# Editing a nanobody against an actinomycete alpha/beta hydrolase

Target, an alpha/beta hydrolase family protein from Actinomycetes: MGAPATEWFVSTFFREVHTYLRGYDGSARFRVRARIAEAVAARRPDIVMAHSLGSVATYEALWAYPHLKVDLLITLGSPLALPHAVFDRLEPAPVNGRGRRPPGVKQWVNLADPGDLVAIPPGGVEATFDGVDTDRSGSVAIHTFDFHLVANYLASPRVADLLGPGLA

Starting nanobody (VHH): QVQLQESGGGLVQPGGSLRLSCTASESLYRISIMGWYRQISGKERELVARIYFGISSTDYSDSVKGRFTITRDNTKNTVYLQMNSLKRGDTAVYYCNAEKLKGYSTEEIWGQGTQVTVSS

Here is the predicted structure of the unmutated complex.
């Protein structure tokens, strides 16, 4: 058996989605995307897990740097499909109401707890983005008080199944 | 619309050096990939060097590797090509290029070009 898949986790670095999206004048938005791209280029991970705002920044970074390759992108608690505030402000902009998997991403799985108030609408990412793996995407039960906390997503059986038996 | 302005071309002797500059009309934060191409008379335009915004990755054609260096200055919206140990075969029009996303496609933007002549 070969070496375990290389994994890299991107968690939200910013407290608020609108602060990231307001970086239109070359502020935090572009610097965050560049940081993510540099880390992917240096680490060359097979799997990238991106939570909350980190999923938005990672999506945009992988579009801005299409030479970067990732075998599996897992988005957790993602606001990517949130109408107006996120979806309609993405770079690149959606075309005909549809987002699209970045060209360097082989597979994209999206997971969200139905009670996660950031991941709105439920099922929205797989419904509005082309190239999301609809068979493996969907709801995950986080069985805790805080439906958005990244630790609860990482403890879930669905994430463990996606990462395979080598992760523990 | 992004516009690119090259400068720094000229006449130089073999073994000499030149530095090309390319200034973008808007912030480099919106331009993922910039680079230099050249067109040797009678040939197709070819890649010389490429740099990616915000990360360390660079690409060089084999013919210039070790002699040319691409760098950028984010505060001046400028990309540079330092050209050392120039050879007569480096004589060409050098074009600055930017690749910018438009929807899910790449739009290429070209400067007007600057002549580099390596001659005794």
């Amino acid at each position: 058996m070969g070496a375990p898949a290389t994994e890299w986790f991107v968690s939200t670095f910013f407290r608020e989605v609108h602060t990231y999206l307001r970086g239109y004048d070359g502020s935090a938005r572009f610097r965050v995307r560049a940081r993510i791209a540099e880390a992917v280029a240096a680490r060359r991970p097979d799997i990238v897990m991106a939570h909350s705002l980190g999923s938005v920044a990672t999506y945009e970074a992988l579009w801005a740097y299409p030479h970067l390759k990732v075998d599996l992108l897992i988005t957790l608690g993602s606001p990517l499909a949130l109408p107006h505030a996120v979806f309609d402000r993405l770079e690149p902009a959606p075309v005909n109401g549809r987002g699209r998997r970045p060209p360097g991403v082989k597979q994209w799985v999206n997971l969200a707890d139905p009670g996660d108030l950031v991941a709105i609408p439920p099922g929205g990412v797989e419904a509005t983005f082309d190239g999301v793996d609809t068979d493996r995407s969907g709801s995950v039960a986080i069985h805790t008080f805080d439906f958005h906390l990244v630790a609860n997503y990482l403890a879930s059986p669905r994430v463990a199944d996606l990462l395979g038996p080598g992760l523990a | 619309q992004v516009q690119l302005q090259e400068s720094g071309g000229g006449l130089v002797q073999p073994g000499g050096s030149l530095r090309l500059s390319c200034t973008a009309s808007e912030s480099l934060y919106r331009i993922s990939i910039m680079g230099w191409y050249r067109q040797i008379s009678g040939k197709e335009r070819e890649l010389v060097a490429r740099i990616y915004f915000g990360i360390s990755s660079t690409d060089y054609s084999d013919s210039v590797k070790g002699r040319f260096t691409i760098t950028r200055d984010n505060t001046k919206n400028t990309v540079y090509l330092q050209m050392n140990s120039l050879k007569r075969g480096d004589t060409a029009v050098y074009y600055c290029n930017a690749e910018k996303l438009k929807g899910y496609s790449t739009e290429e933007i070209w400067g007007q070009g600057t002549q580099v002549t390596v001659s005794s």

The site combines target helices, including F30, A34, E38, W63 and A64, with loops, including Y65 to L68 and P92 to R100. Numbering is sequential along each chain, not by an antibody scheme. All structures and changes in binding here are computed, not measured. Each design edits the incumbent, the best nanobody so far, and is compared with it.

## Design 1: Y104T

Binder Y104, in CDR3, packs against target W63, P92, V95, G99 and R100 and hydrogen-bonds to the backbone of R98 and R100. Can threonine take its place?

Prediction: A large loss, with no reliable pose. Threonine probably lacks the reach to fill this space and make those bonds.

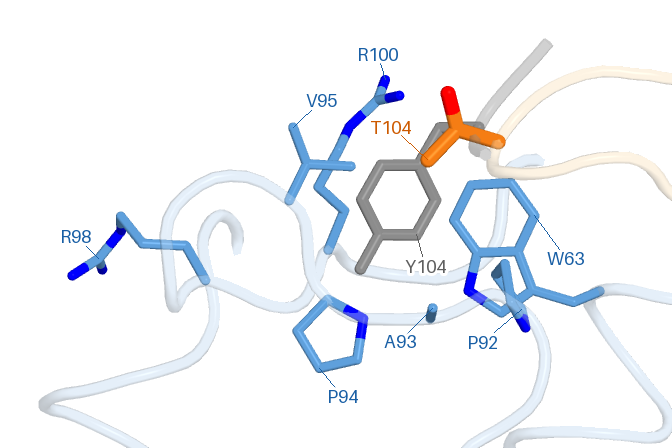
Y104T near target W63, P92, V95 and R100, with the old side chain gray, the new one orange and target residues blue. The close-ups each come from a single predicted structure, whose polar contacts are dashed; the description keeps to bonds found in a majority of the models.

## Design 2: Y52Q

In CDR2, binder Y52 rests against target Y65 and H67. How does glutamine fare?

Prediction: It underperforms in silico. Q52 only grazes both residues, although binder I33 gains contact with target H67. A flexible amide likely packs less well here than a flat ring.

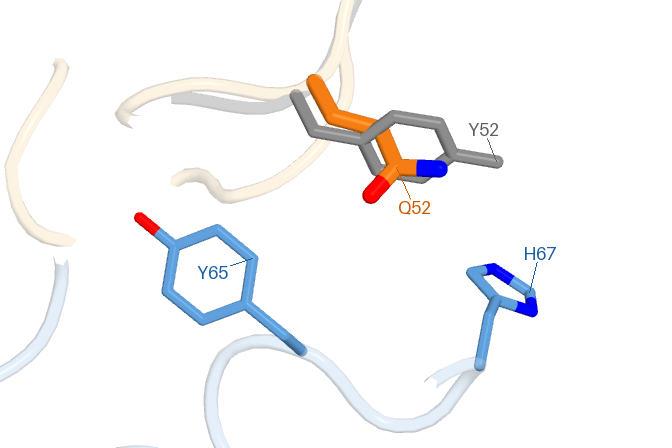
Y52Q beside target Y65 and H67.

## Design 3: F53I

Binder F53, in CDR2, hydrogen-bonds through its backbone to target Y65. What happens with isoleucine?

Prediction: A gain, making this the incumbent. I53 keeps the bond and packs against target F30, while binder I33 meets target P66. The smaller, branched side chain may fit more snugly.

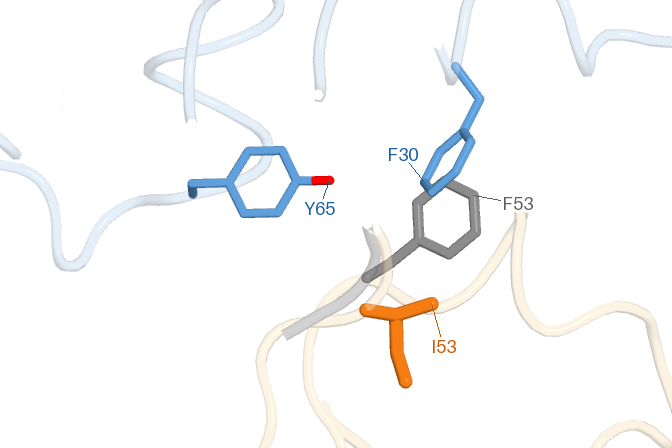
F53I beside target F30 and Y65.

## Design 4: Y52R

Can arginine replace the ring of binder Y52 against target Y65 and H67?

Prediction: Binding is much weaker, and no dependable pose emerges. Together with glutamine, this suggests that the patch prefers an aromatic ring to a flexible polar chain.

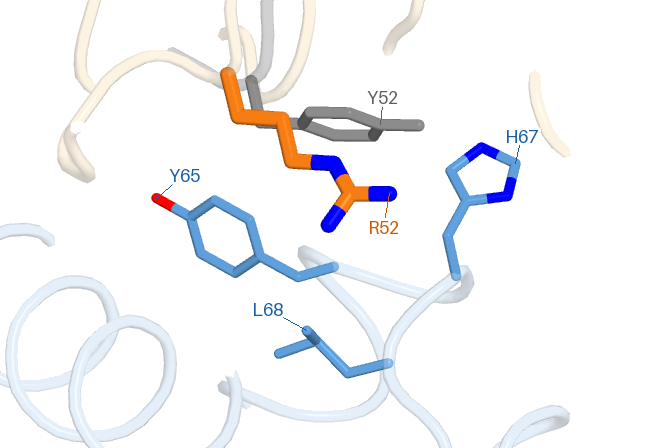
Y52R near target Y65, H67 and L68.

## Design 5: G54Y

Binder G54, in CDR2, brushes target F30, A34 and Y65. What does adding a tyrosine side chain do?

Prediction: The edit is strongly unfavorable, even though Y54 packs against target A34. Space may be tight, or the loop may need a backbone shape that glycine permits.

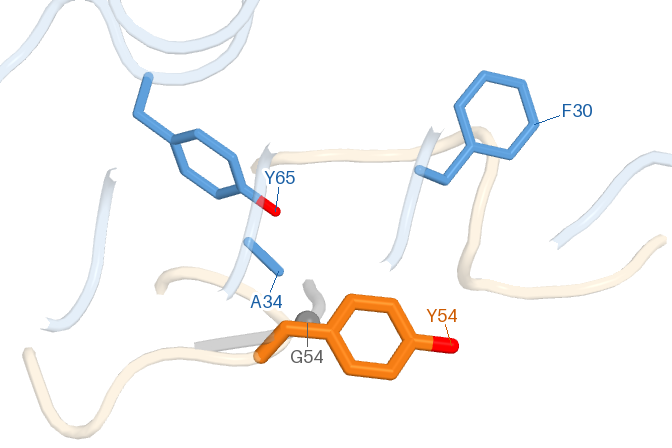
G54Y near target F30, A34 and Y65.

## Design 6: I31L and S57D

Binder I31, in CDR1, has no lasting target contact, and S57, in CDR2, grazes target A41 and H67. How do leucine and aspartate perform?

Prediction: The pair outperforms the incumbent in silico, and both edits carry forward. L31 still makes no lasting contact, while D57 hydrogen-bonds to target H67. That bond is a plausible cause, but the edits are not tested separately.

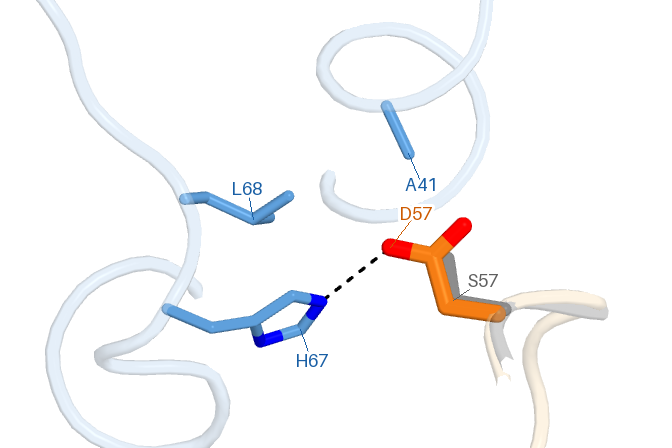
S57D near target A41, H67 and L68.

## Design 7: S32L

Binder S32, in CDR1, now lightly touches target A64 and Y65. What follows from leucine?

Prediction: Binding is weaker. L32 packs against target A64, but binder I33 loses target P66 and binder Y104 loses target P94. The extra bulk may displace neighboring contacts.

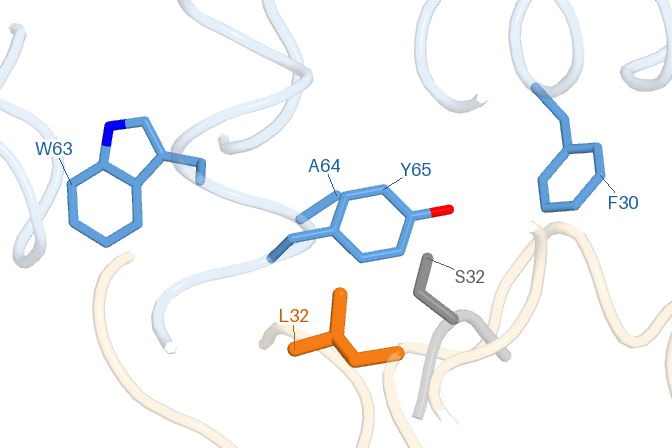
S32L near target F30, W63, A64 and Y65.

## Design 8: I33A and L101F

Binder I33, in CDR1, sits against target P66, and L101, in CDR3, against target W63 and P92. What if the first shrinks and the second becomes aromatic?

Prediction: A loss. A33 has no stable contact, and F101 only skims target W63 and A64. Hydrophobic packing thins at both positions, so either edit could be responsible.

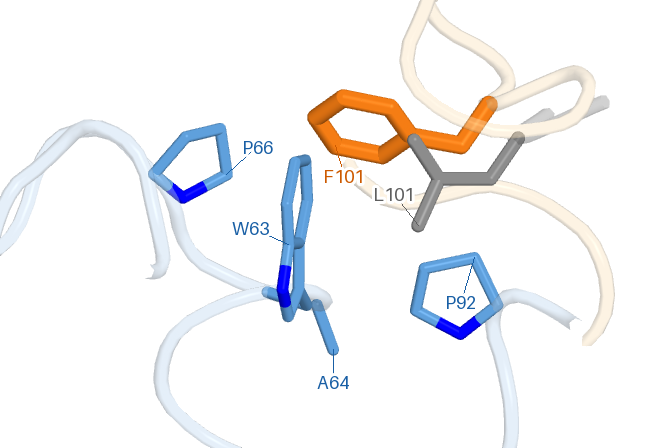
L101F near target W63, A64, P66 and P92.

## Design 9: S32A

Binder S32 makes light contact with target A64 and Y65. Does removing its hydroxyl matter?

Prediction: Essentially no change, so the incumbent stays. A32 keeps the same light contacts, and binder R30 gains packing against target F30. Small size seems more important here than the hydroxyl.

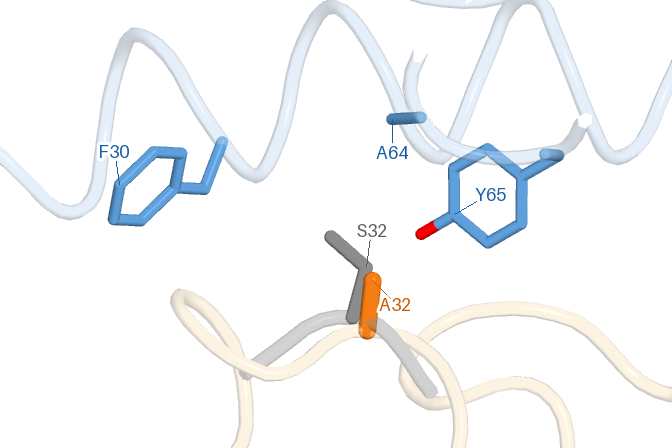
S32A near target F30, A64 and Y65.

## Design 10: R30K and G54A

Binder R30, in CDR1, grazes target G26, and G54 grazes target F30, A34 and Y65. What do lysine and alanine bring?

Prediction: The pair is very unfavorable. K30 skims target D25 and F30, and A54 packs against target A34 and Y65. However, binder Y52 loses its packing and I53 its backbone bond with target Y65, and binder I33 leaves target P66. CDR2 may have shifted, though this design cannot assign blame to either edit.

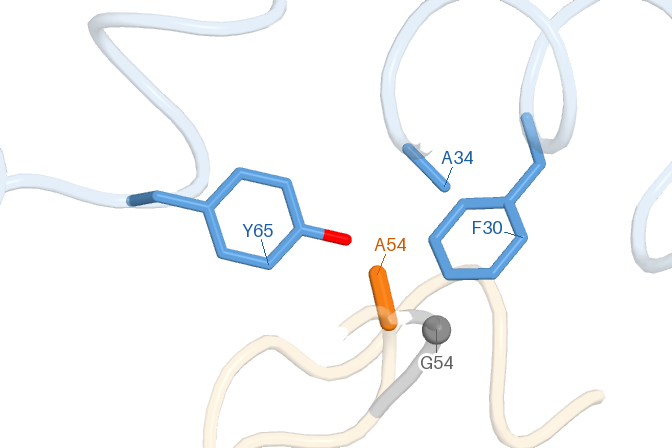
G54A near target F30, A34 and Y65.

## Design 11: R30L and G54A

Binder R30 lies just within reach of target G26, and G54 of target F30, A34 and Y65. How does uncharged leucine fare when paired with alanine?

Prediction: Binding is far weaker, with no trustworthy pose to inspect. Suspicion falls on the shared G54A, but the edits at position 30 may contribute.

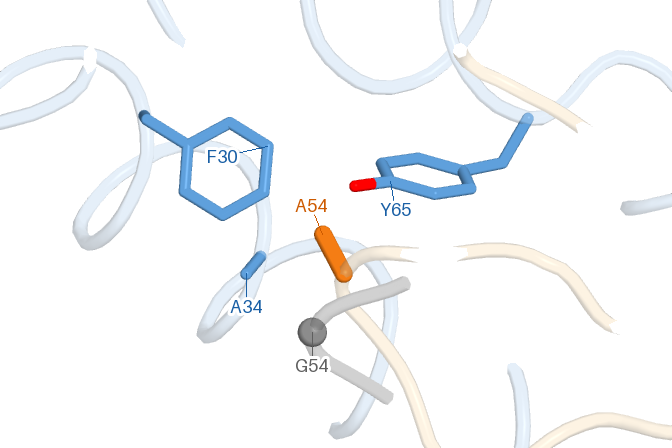
G54A with target F30, A34 and Y65.

## Design 12: Y29F

Binder Y29, in CDR1, packs against target S27 and F30. What is the effect of dropping its hydroxyl?

Prediction: Binding is stronger, and this becomes the incumbent. F29 merely brushes target D25, so its contacts do not explain the gain.

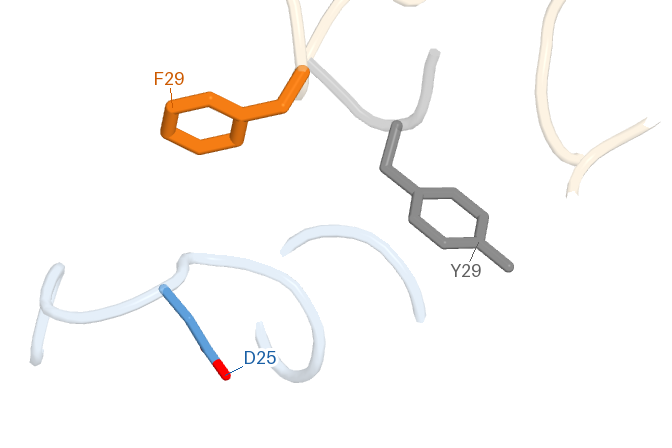
Y29F near target D25, with the old binder laid onto the new pose.

## Design 13: I55A

Binder I55, in CDR2, nestles among target A34, A37, E38 and Y65. How does alanine do here?

Prediction: A large loss. A55 retains only target Y65. Binder S56 also loses its backbone bond to target E38, and binder D57 loses a salt bridge that it makes with target R44 in the incumbent. Isoleucine probably seats the loop against the helix, positioning its polar neighbors.

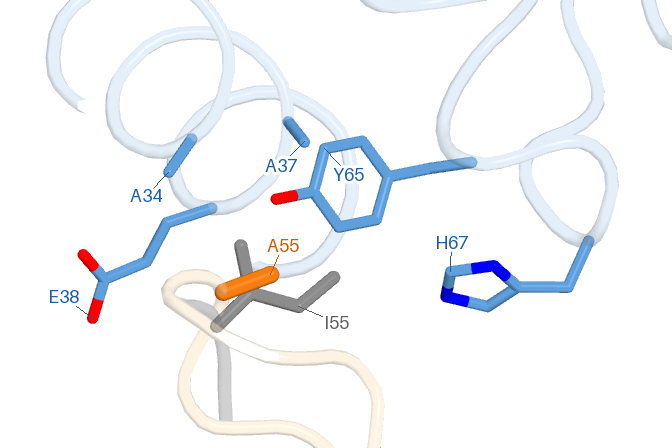
I55A near target A34, A37, E38, Y65 and H67.

## Design 14: F29Y and D57T

Binder F29 brushes target D25. Binder D57 forms a salt bridge with target R44 and both hydrogen-bonds to and packs against H67. What happens with tyrosine restored and threonine replacing aspartate?

Prediction: The pair badly underperforms in silico. Y29 regains target F30, while T57 only grazes target A41 and H67. Binder S32 trades packing on target A64 and Y65 for a bond to the A64 backbone, and binder I33 loses target P66. Undoing Y29F and losing the salt bridge probably both contribute.

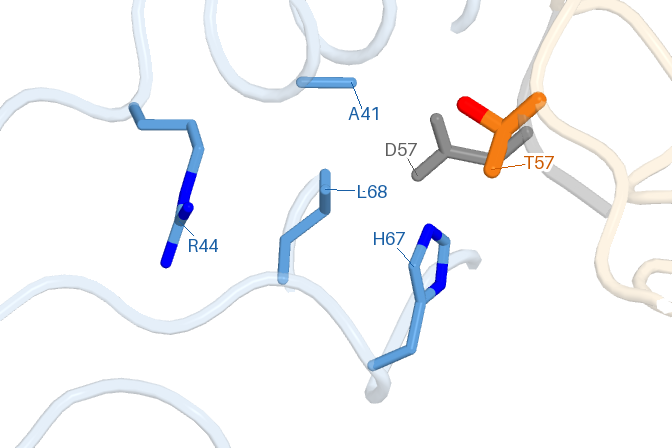
D57T near target A41, R44, H67 and L68.

## Design 15: G54A

Binder G54 lightly contacts target F30, A34 and Y65. What does a methyl group do on its own?

Prediction: It is strongly unfavorable, although A54 packs against target F30. This edit alone could therefore account for the losses in designs 10 and 11. Since alanine and tyrosine both fare poorly, the position likely needs glycine's compactness or backbone freedom.

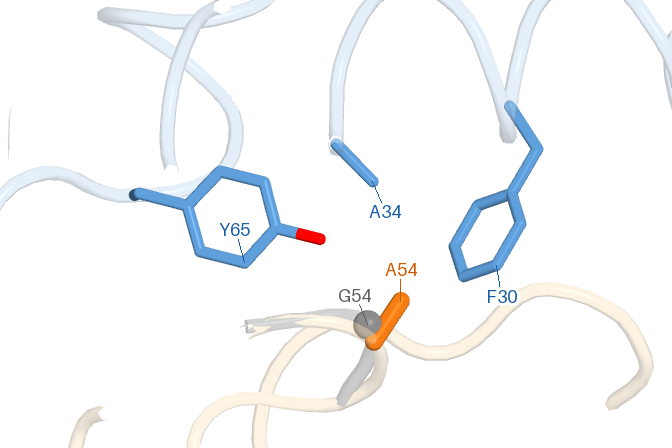
G54A alone, near target F30, A34 and Y65.

## Design 16: D57L

Binder D57 engages target R44 and H67. How does leucine, similar in shape but nonpolar, compare?

Prediction: Binding is much weaker. L57 packs against target A41 and L68, and binder R50 and E99 pick up target H67. But the salt bridge disappears, binder S56 loses its bonds to target E38, and binder S32 leaves target A64. The new contacts apparently cannot replace this polar network.

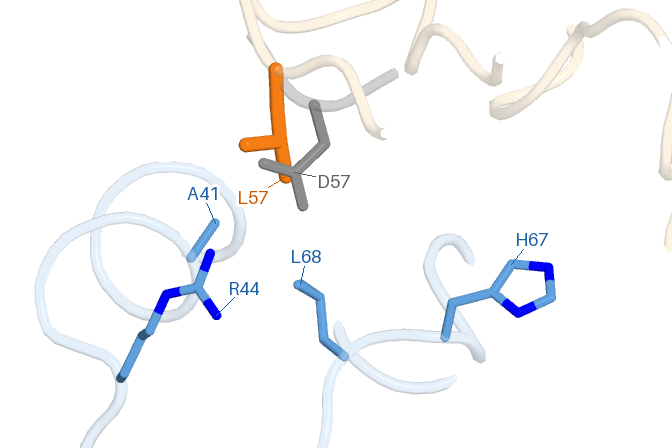
D57L near target A41, R44, H67 and L68.

## What this target wants

The best design overall is design 12, carrying Y29F, I31L, F53I and S57D. It shows a large predicted gain over the start, with a confidently modelled interface.

Final nanobody: QVQLQESGGGLVQPGGSLRLSCTASESLFRLSIMGWYRQISGKERELVARIYIGISDTDYSDSVKGRFTITRDNTKNTVYLQMNSLKRGDTAVYYCNAEKLKGYSTEEIWGQGTQVTVSS

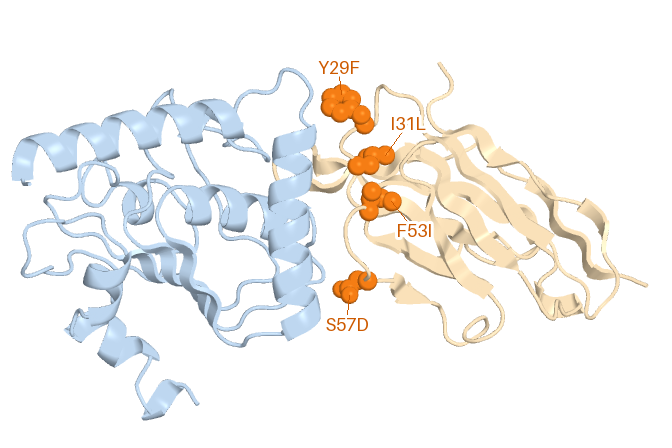
The final complex, with the target pale blue, the binder pale orange and side chains that differ from the start as orange spheres.

The predictions favor an interface carried by CDR2 and binder Y104, whose ring and hydrogen bonds suit the target surface from W63 to the P92–R100 loop. In CDR2, they favor tyrosine at 52 against target Y65 and H67, isoleucine at 53 against target F30, glycine at 54, and a substantial hydrophobic side chain at 55 against the helix. An acid at binder position 57 complements target R44 and H67, while neighboring S56 bonds to target E38.

Elsewhere in the binder, they favor a small residue at 32, phenylalanine over tyrosine at 29, and keeping I33 and L101, though those two are tested only together. They argue against shrinking Y104 or I55, putting flexible polar chains at 52, adding bulk at 32 or 54, and removing the charge at 57, even when an edit creates new contacts.